Fitting a minibinder to a cyanobacterial stress protein

A methionine on a loop of this target sits where greasy side chains from a loop, a strand and a helix meet. The target is a UspA-like universal stress protein from Cyanophyceae, possibly a single domain of it, and the starting design was a 66-residue minibinder.

Target sequence: MFQKILVAIDDSELSRTIFERSLTLAKADRSELMLIHVLTMLDDFYPGDTFIGIPASAMRIYAEKLEKREQAGIEKLRLLESEATAAGVVTKFTQNIGDPGKMICEVAKTWNANLVVIGRRGLSGLSELFSGSVSNYVLHHSPCDVLTIQGIARTVPQPEPPKIVACAT

Starting design: MKRKKRITIVIIVRENGKLKRKEVTFEEYLDSNQAQQLIFLIIKLMGKLKDRLNIVYLEIKIERID

Backbone model:
Amino acid sequence: MFQKILVAIDDSELSRTIFERSLTLAKADRSELMLIHVLTMLDDFYPGDTFIGIPASAMRIYAEKLEKREQAGIEKLRLLESEATAAGVVTKFTQNIGDPGKMICEVAKTWNANLVVIGRRGLSGLSELFSGSVSNYVLHHSPCDVLTIQGIARTVPQPEPPKIVACAT
Amino acid sequence: MKRKKRITIVIIVRENGKLKRKEVTFEEYLDSNQAQQLIFLIIKLMGKLKDRLNIVYLEIKIERID
């Protein structure tokens, strides 16, 4: 029984699956949803020193790219929130900037979430929020239960050839 | 974990055909998320102000000092 579900959303196709499964849970349990999108600018300077120099020729382009990512994230969050509300689920959203794993855990703690829903690995492997390092961090540091969604719908099994000397480690 | 950081923001602007350097330095306790948030905010603000202030260069430096 989950009263407060924090759902991680990014640009990947996996986010639709994550949202839909979270919405299904929320309907069954009469849960509140919080949708979180985390923008990360940098792979990082953290915890060390940071130096950024931006010449005039790049300044507007870089600022515009950051603003577009911010706006696109907000628009996606608004659309999903509207969809969940239309389905009768109390929903809100937040967009944060920082390290995805740390920010998800911080919001889960501050909001007193009972469940965090994240992707483990996106289908393309290009997701910011659904990398192995993010899911591993969340599983290790979450203040509450965590549901990970793999995102690979195996309608036709991909052959893992038994003749490959694949070591399961 | 918050660490004590020295934040230096430099802009170079063109005023009356001459280049002028303006600098602000301050110290604050920031974790990695707050440092990213600060950088993001500064870049967005300076990008919006670029033409108004004739900014030709922006530099942001955040140093851990504890």
């Amino acid at each position: 029984m989950f009263q407060k579900i924090l759902v991680a959303i990014d640009d990947s196709e996996l986010s639709r699956t994550i949202f839909e499964r979270s919405l299904t849970l929320a309907k069954a349990d009469r849960s509140e949803l919080m949708l979180i999108h985390v923008l990360t600018m940098l792979d990082d300077f953290y915890p060390g020193d940071t130096f950024i120099g931006i010449p005039a020729s790049a300044m507007r382009i870089y600022a515009e790219k950051l603003e577009k990512r911010e706006q696109a994230g907000i628009e996606k969050l608004r659309l999903l929130e509207s969809e969940a509300t239309a389905a009768g689920v109390v929903t809100k959203f937040t967009q944060n900037i920082g390290d995805p794993g740390k920010m998800i855990c911080e919001v889960a703690k501050t909001w007193n979430a009972n469940l965090v829903v994240i992707g483990r690995r996106g289908l393309s492997g290009l997701s910011e929020l659904f990398s192995g390092s993010v899911s591993n961090y969340v599983l290790h540091h979450s203040p509450c239960d965590v549901l990970t969604i793999q995102g690979i719908a195996r309608t036709v099994p991909q052959p893992e050839p038994p003749k490959i000397v694949a070591c399961a480690t | 974990m918050k660490r004590k950081k020295r934040i230096t923001i430099v802009i170079i602007v063109r005023e009356n055909g001459k280049l002028k350097r303006k600098e602000v330095t301050f110290e604050e306790y920031l974790d990695s998320n707050q440092a990213q948030q600060l950088i993001f905010l500064i870049i967005k603000l300076m990008g919006k102000l670029k033409d108004r202030l004739n900014i030709v260069y922006l530099e942001i430096k955040i140093e851990r000092i504890d």

All structures and outcomes here were computed, with each binding change reflecting a model's assessment of the predicted interface rather than a measurement.

The binder's helix lay across that methionine, Met41, and reached the target's Ile97, Leu66 and Met59, making salt bridges to Glu70 and Arg60. Its third strand paired with the target's backbone from Asp49 to Ala56. Each trial mutated the current lead, initially this starting design.

The first trial, Ile39Leu/Arg64His, was predicted to be neutral. On the binder's helix, Leu39 touched the target's Met41 and Ile52 just as isoleucine had. On the strand, His64 kept the backbone hydrogen bond to the target's Asp49 and added contact with Gly48. The chemistry had changed little, and neither mutation was kept.

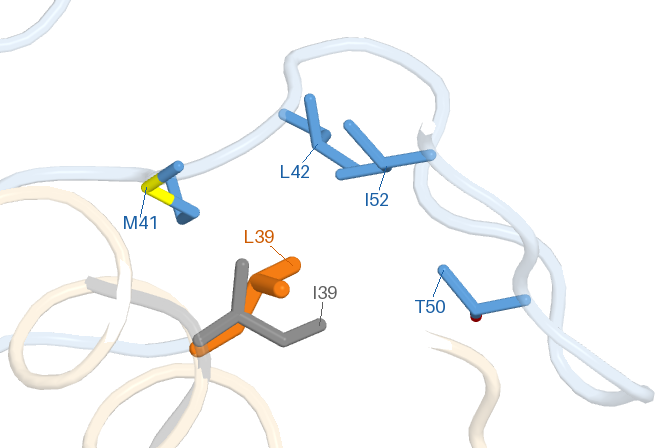
Ile39Leu near the target's Met41 and Ile52, with the old side chain gray, the new one orange and target residues blue. Dashes in these pictures mark polar contacts in a single prediction; a bond that most other predictions lack is treated as absent in the text.

With Asp31Met/Lys44Trp/Ile62His, computed binding went down, and the model could not place the binder reliably. Asp31, in a binder loop, had no consistent partner, but Lys44 had formed the salt bridge to the target's Glu70, which tryptophan cannot make. Ile62 had paired with the target's Thr50, and histidine is less inclined to form strands.

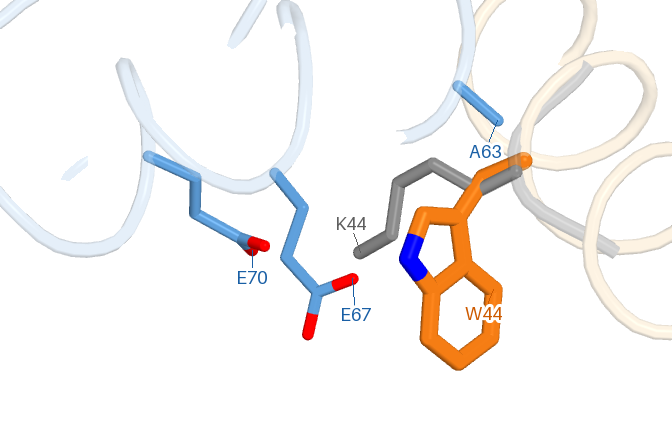
Lys44Trp beside the target's Ala63, Glu67 and Glu70.

Ser32Met/Val56Trp/Ile62Tyr was predicted to be deleterious too, leaving the binding mode uncertain. The binder's Ser32 had only grazed the target's Lys102, while Val56 and Ile62 had hydrogen-bonded through their backbones to its Ala56 and Thr50. Two bulky rings may have disturbed that pairing.

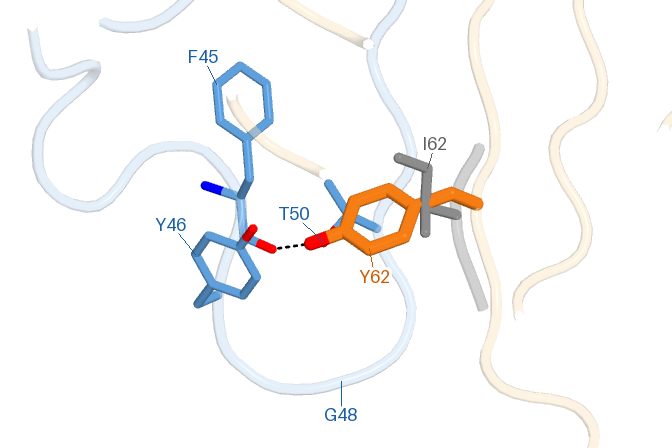
Ile62Tyr among the target's Phe45, Tyr46, Gly48 and Thr50.

Computed binding also fell for Gln37Tyr/Ile39Met/Glu63Tyr, with no dependable complex to inspect. The binder lost the Gln37 amide that bonded to the backbone of the target's Ile97, and its branched Ile39 became a more flexible methionine. Removing Glu63 from beside the target's acidic Asp49 should have eased repulsion, but any benefit was hidden.

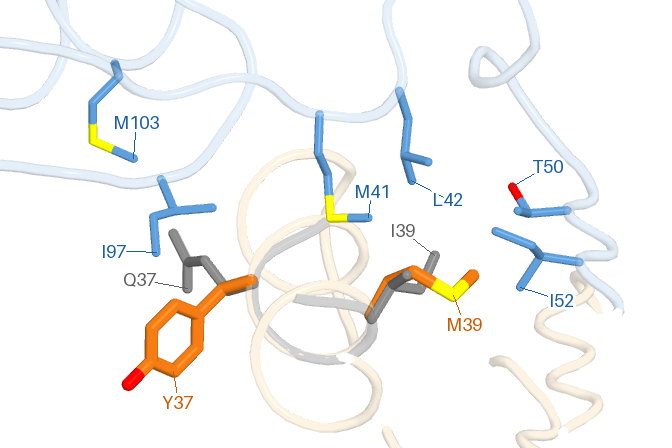
Ile39Met and Gln37Tyr with the target's Met41, Ile52, Ile97 and Met103.

Asn33Ser/Gln36Tyr/Gly47Leu, all on the helix, lowered computed binding and left the binder's position unresolved. Asn33 had hydrogen-bonded to the target's Asp99 backbone and Gln36 to its Thr40, while Gly47 had scarcely reached its Met59 and Ala63. Serine may have been too short, and tyrosine too large, to preserve those bonds.

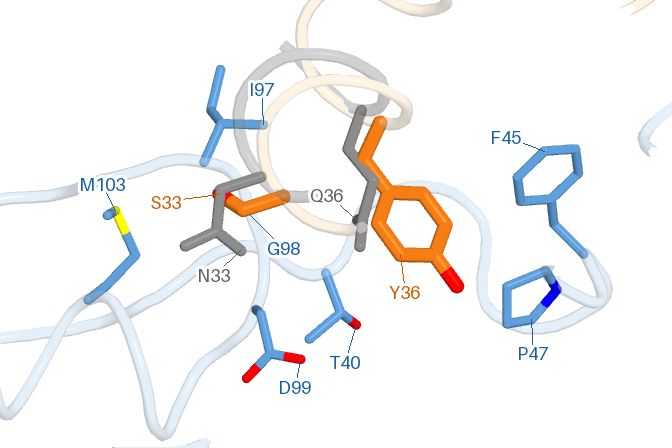
Gln36Tyr and Asn33Ser near the target's Thr40, Gly98, Asp99 and Met103.

Next came Phe40His/Tyr57Gly/Ile62Val, which was predicted to be deleterious and yielded no trustworthy arrangement. The binder's Phe40 had nestled among the target's Leu39, Met41, Leu66, Glu70 and Ile97, mostly greasy surroundings for a polar histidine. Glycine removed the ring covering the target's Gly53 and Ile54 and probably loosened the strand, where valine was a milder change.

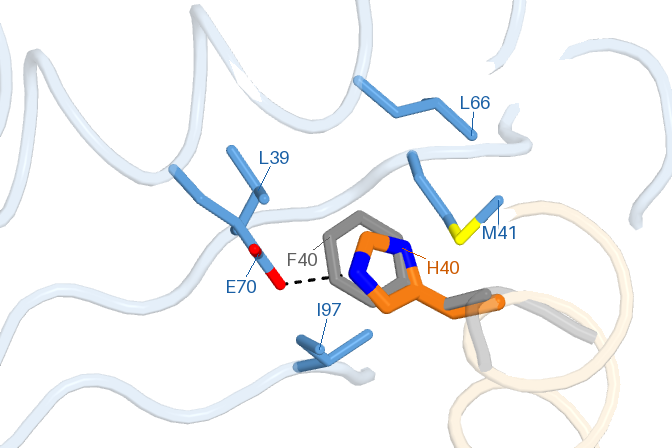
Phe40His among the target's Leu39, Met41, Leu66, Glu70 and Ile97.

Val56Gln/Glu63Lys was predicted to be beneficial and became the current lead. The binder's Gln56 retained the backbone bond to the target's Ala56, and Lys63 rested against its Asp49 without the former clash of negative charges. That relief was a plausible cause, although no salt bridge appeared and the mutations were not tested separately.

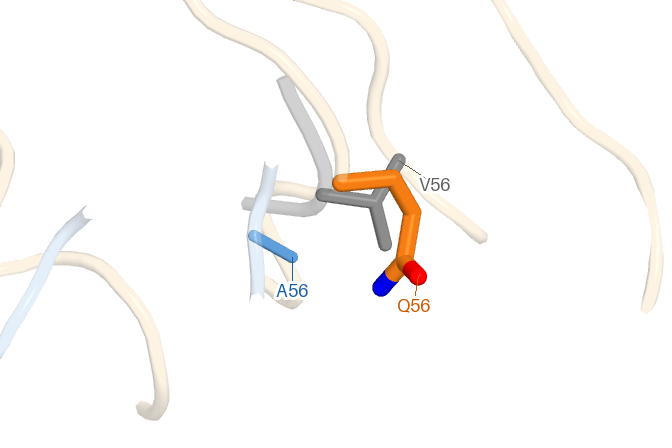
Val56Gln next to the target's Ala56.

Ile43Met/Gly47Met/Lys50Leu left computed binding essentially unchanged and was not adopted. The binder's Leu50 lay against the target's Ala56, Met59 and Arg60, removing a positive charge from beside that arginine, and Met47 reached Arg60 and Ala63. Met43, however, exchanged contacts with the target's Ile54, Ala63 and Leu66 for Tyr62. Gains and losses may have cancelled.

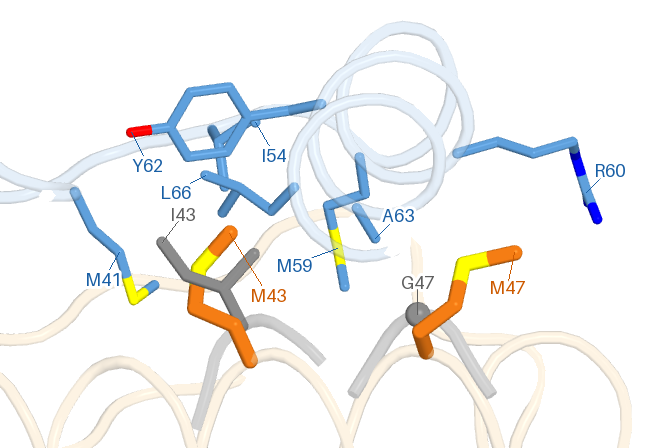
Ile43Met and Gly47Met facing the target's Ile54, Arg60, Tyr62, Ala63 and Leu66.

Asn33Gly/Ile60Ala sent computed binding sharply down, and no credible docking remained. The binder's Asn33 had touched the target's Gly98 and Met103 besides bonding to Asp99, all lost opportunities for a residue without a side chain. Ile60 had paired with the target's Ile52, and alanine supports a strand less well.

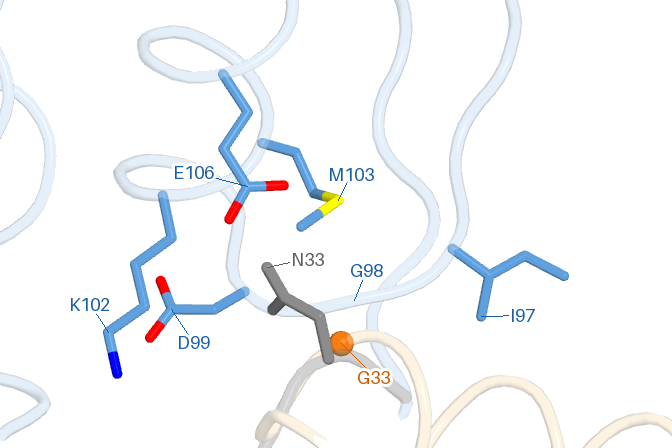
Asn33Gly near the target's Gly98, Asp99, Met103 and Glu106.

Ile60Arg/Lys61Glu was predicted to be strongly deleterious, again without a reliable complex. It put a charge on the binder residue paired with the target's Ile52 and reversed the one lying on Phe51. Both replacements of Ile60 had now accompanied large drops, suggesting a need for its branched hydrophobic side chain, though neither was made alone.

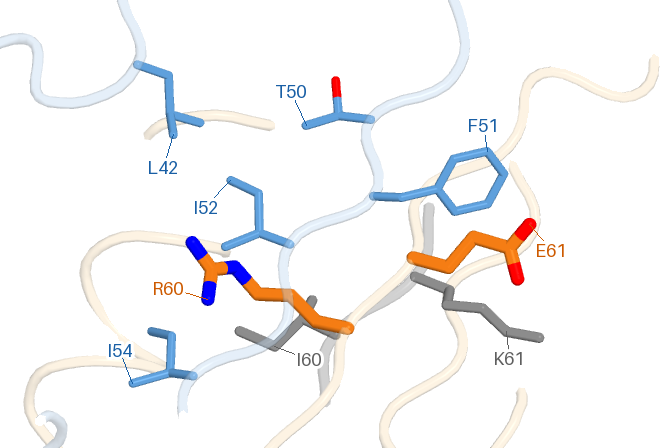
Ile60Arg and Lys61Glu along the target's Thr50, Phe51, Ile52 and Ile54.

For Lys44Ile/Gln56Val/Tyr57His, computed binding went down. The binder's Ile44 touched the target's Ala63 and Glu67 but gave up the Glu70 salt bridge. His57 traded packing on the target's Ile54 for a hydrogen bond to its backbone, while Val56 preserved the strand pairing. The lost charge pair was a likely contributor, as with tryptophan earlier.

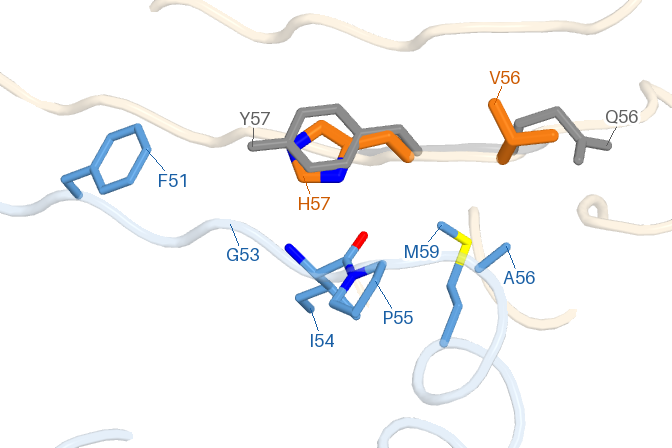
Tyr57His and Gln56Val beside the target's Gly53, Ile54 and Ala56.

Lys61Leu/Ile62Ser was also predicted to be deleterious. The binder's Leu61 still lay on the target's Phe51 and Ser62 still paired with Thr50, with only small packing shifts elsewhere. The contacts offered little explanation, though serine may have weakened the strand.

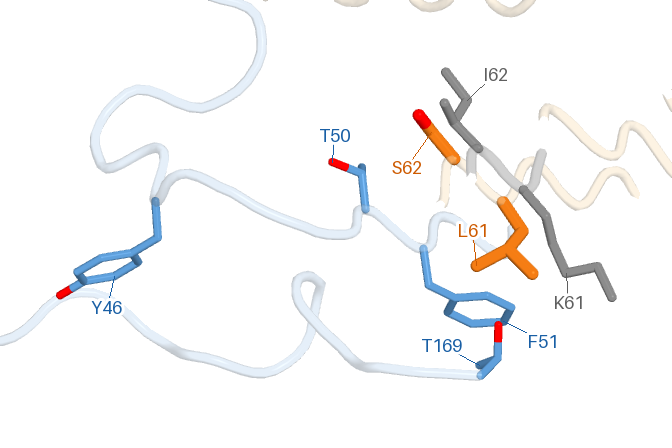
Ile62Ser and Lys61Leu near the target's Tyr46, Thr50 and Phe51.

Computed binding went up with Phe40Tyr/Lys50Ile, and both joined the current lead. The binder's Tyr40 lost touch with the target's Leu39 but stayed against Met41, Leu66 and Ile97, and gained a hydrogen bond to Glu70. A hydroxyl-tipped ring seemed well suited to a greasy patch with an acidic rim. Ile50 packed against the target's Ala56, Met59 and Arg60 without lysine's repulsion, much as leucine had in a neutral combination.

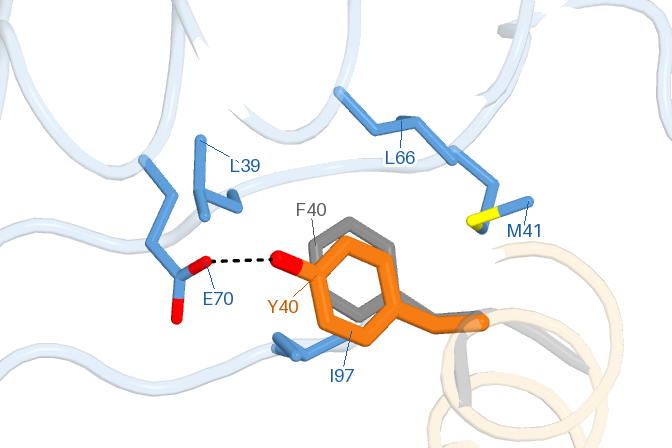
Phe40Tyr with the target's Leu39, Met41, Leu66, Glu70 and Ile97.

Ala35Ile/Gly47Ala/Lys61Arg was predicted to be beneficial, so all three were carried forward. The binder's Ala47 settled against the target's Met59, Arg61 took over lysine's place on Phe51, and Ile35 made no lasting contact. These modest changes did not clearly explain the gain, although replacing glycine with alanine often steadies a helix.

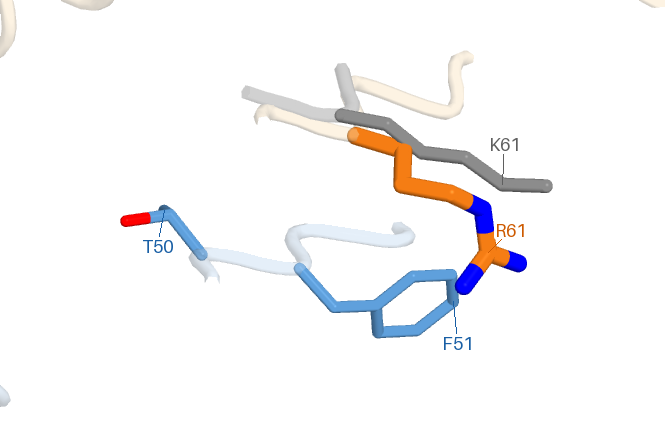
Lys61Arg beside the target's Thr50 and Phe51.

Tyr29Leu/Ser32Ala/Gln36His raised computed binding and became the current lead. In the previous lead, the binder's Gln36 had touched the target's Gly98 and bonded to the Met41 backbone. His36 kept both, hydrogen-bonded to Thr40, and spread against Leu42, Ile97 and Asp99. This compact polar ring may have outweighed Ala32's loss of a hydrogen bond to the target's Lys102 and contact with Phe45. Position 29, on the binder's second strand, stayed off the interface.

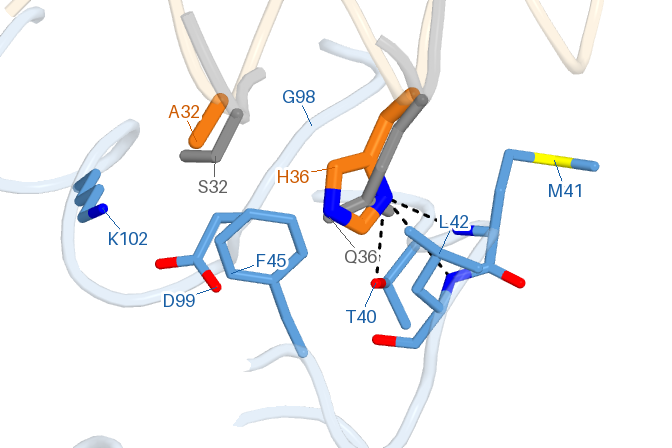
Gln36His and Ser32Ala near the target's Thr40, Met41, Leu42, Gly98 and Lys102.

With Ile50Arg/Glu59His/Ile62Leu, computed binding dropped steeply. The binder's Arg50 gained a hydrogen bond to the target's Ala56 backbone but restored a positive charge beside Arg60. His59 stayed on the target's Phe51, and Leu62 still paired with Thr50. Repulsion was one likely cost, and losing the strand-favoring Ile62 possibly another.

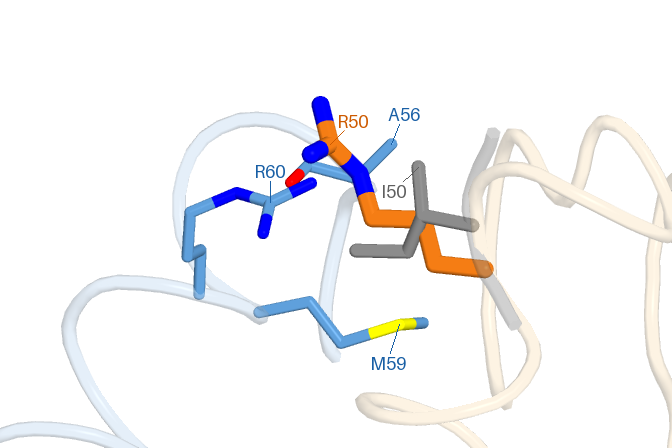
Ile50Arg facing the target's Ala56, Met59 and Arg60.

The best design was therefore the one completed by Tyr29Leu/Ser32Ala/Gln36His, which also carried Ala35Ile, Phe40Tyr, Gly47Ala, Lys50Ile, Val56Gln, Lys61Arg and Glu63Lys. Its computed binding was far above the start's, and its interface was confidently modelled.

Final design: MKRKKRITIVIIVRENGKLKRKEVTFEELLDANQIHQLIYLIIKLMAKLIDRLNIQYLEIRIKRID

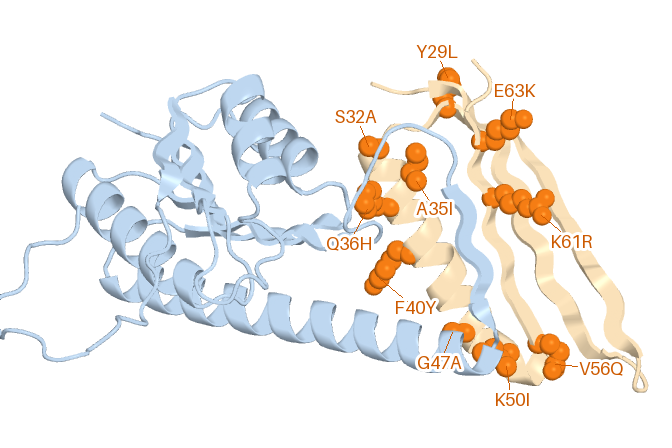
The whole final complex, with the target pale blue, the binder pale orange and side chains that differ from the start as orange spheres.

Although every mutation was judged in company, the predictions favored a consistent pattern. On the binder's helix, they favored histidine at 36 and tyrosine at 40, rings that combined packing around the target's Met41 and Ile97 with hydrogen bonds. Isoleucine or leucine suited 39, and Asn33 and Gln37 supplied amides for exposed target backbone. Lys44 and Asp51 complemented the target's Glu70 and Arg60, while position 50 did best as an uncharged hydrophobe.

On the binder's strand, the predictions favored unbroken backbone pairing, tyrosine at 57, isoleucine at 60 and 62, and basic residues at 61 and 63. The things to avoid were like charges beside the target's Asp49 or Arg60, shortening the binder's Asn33, giving up its Lys44 salt bridge, and replacing either strand isoleucine, since every variant that did so lost computed binding.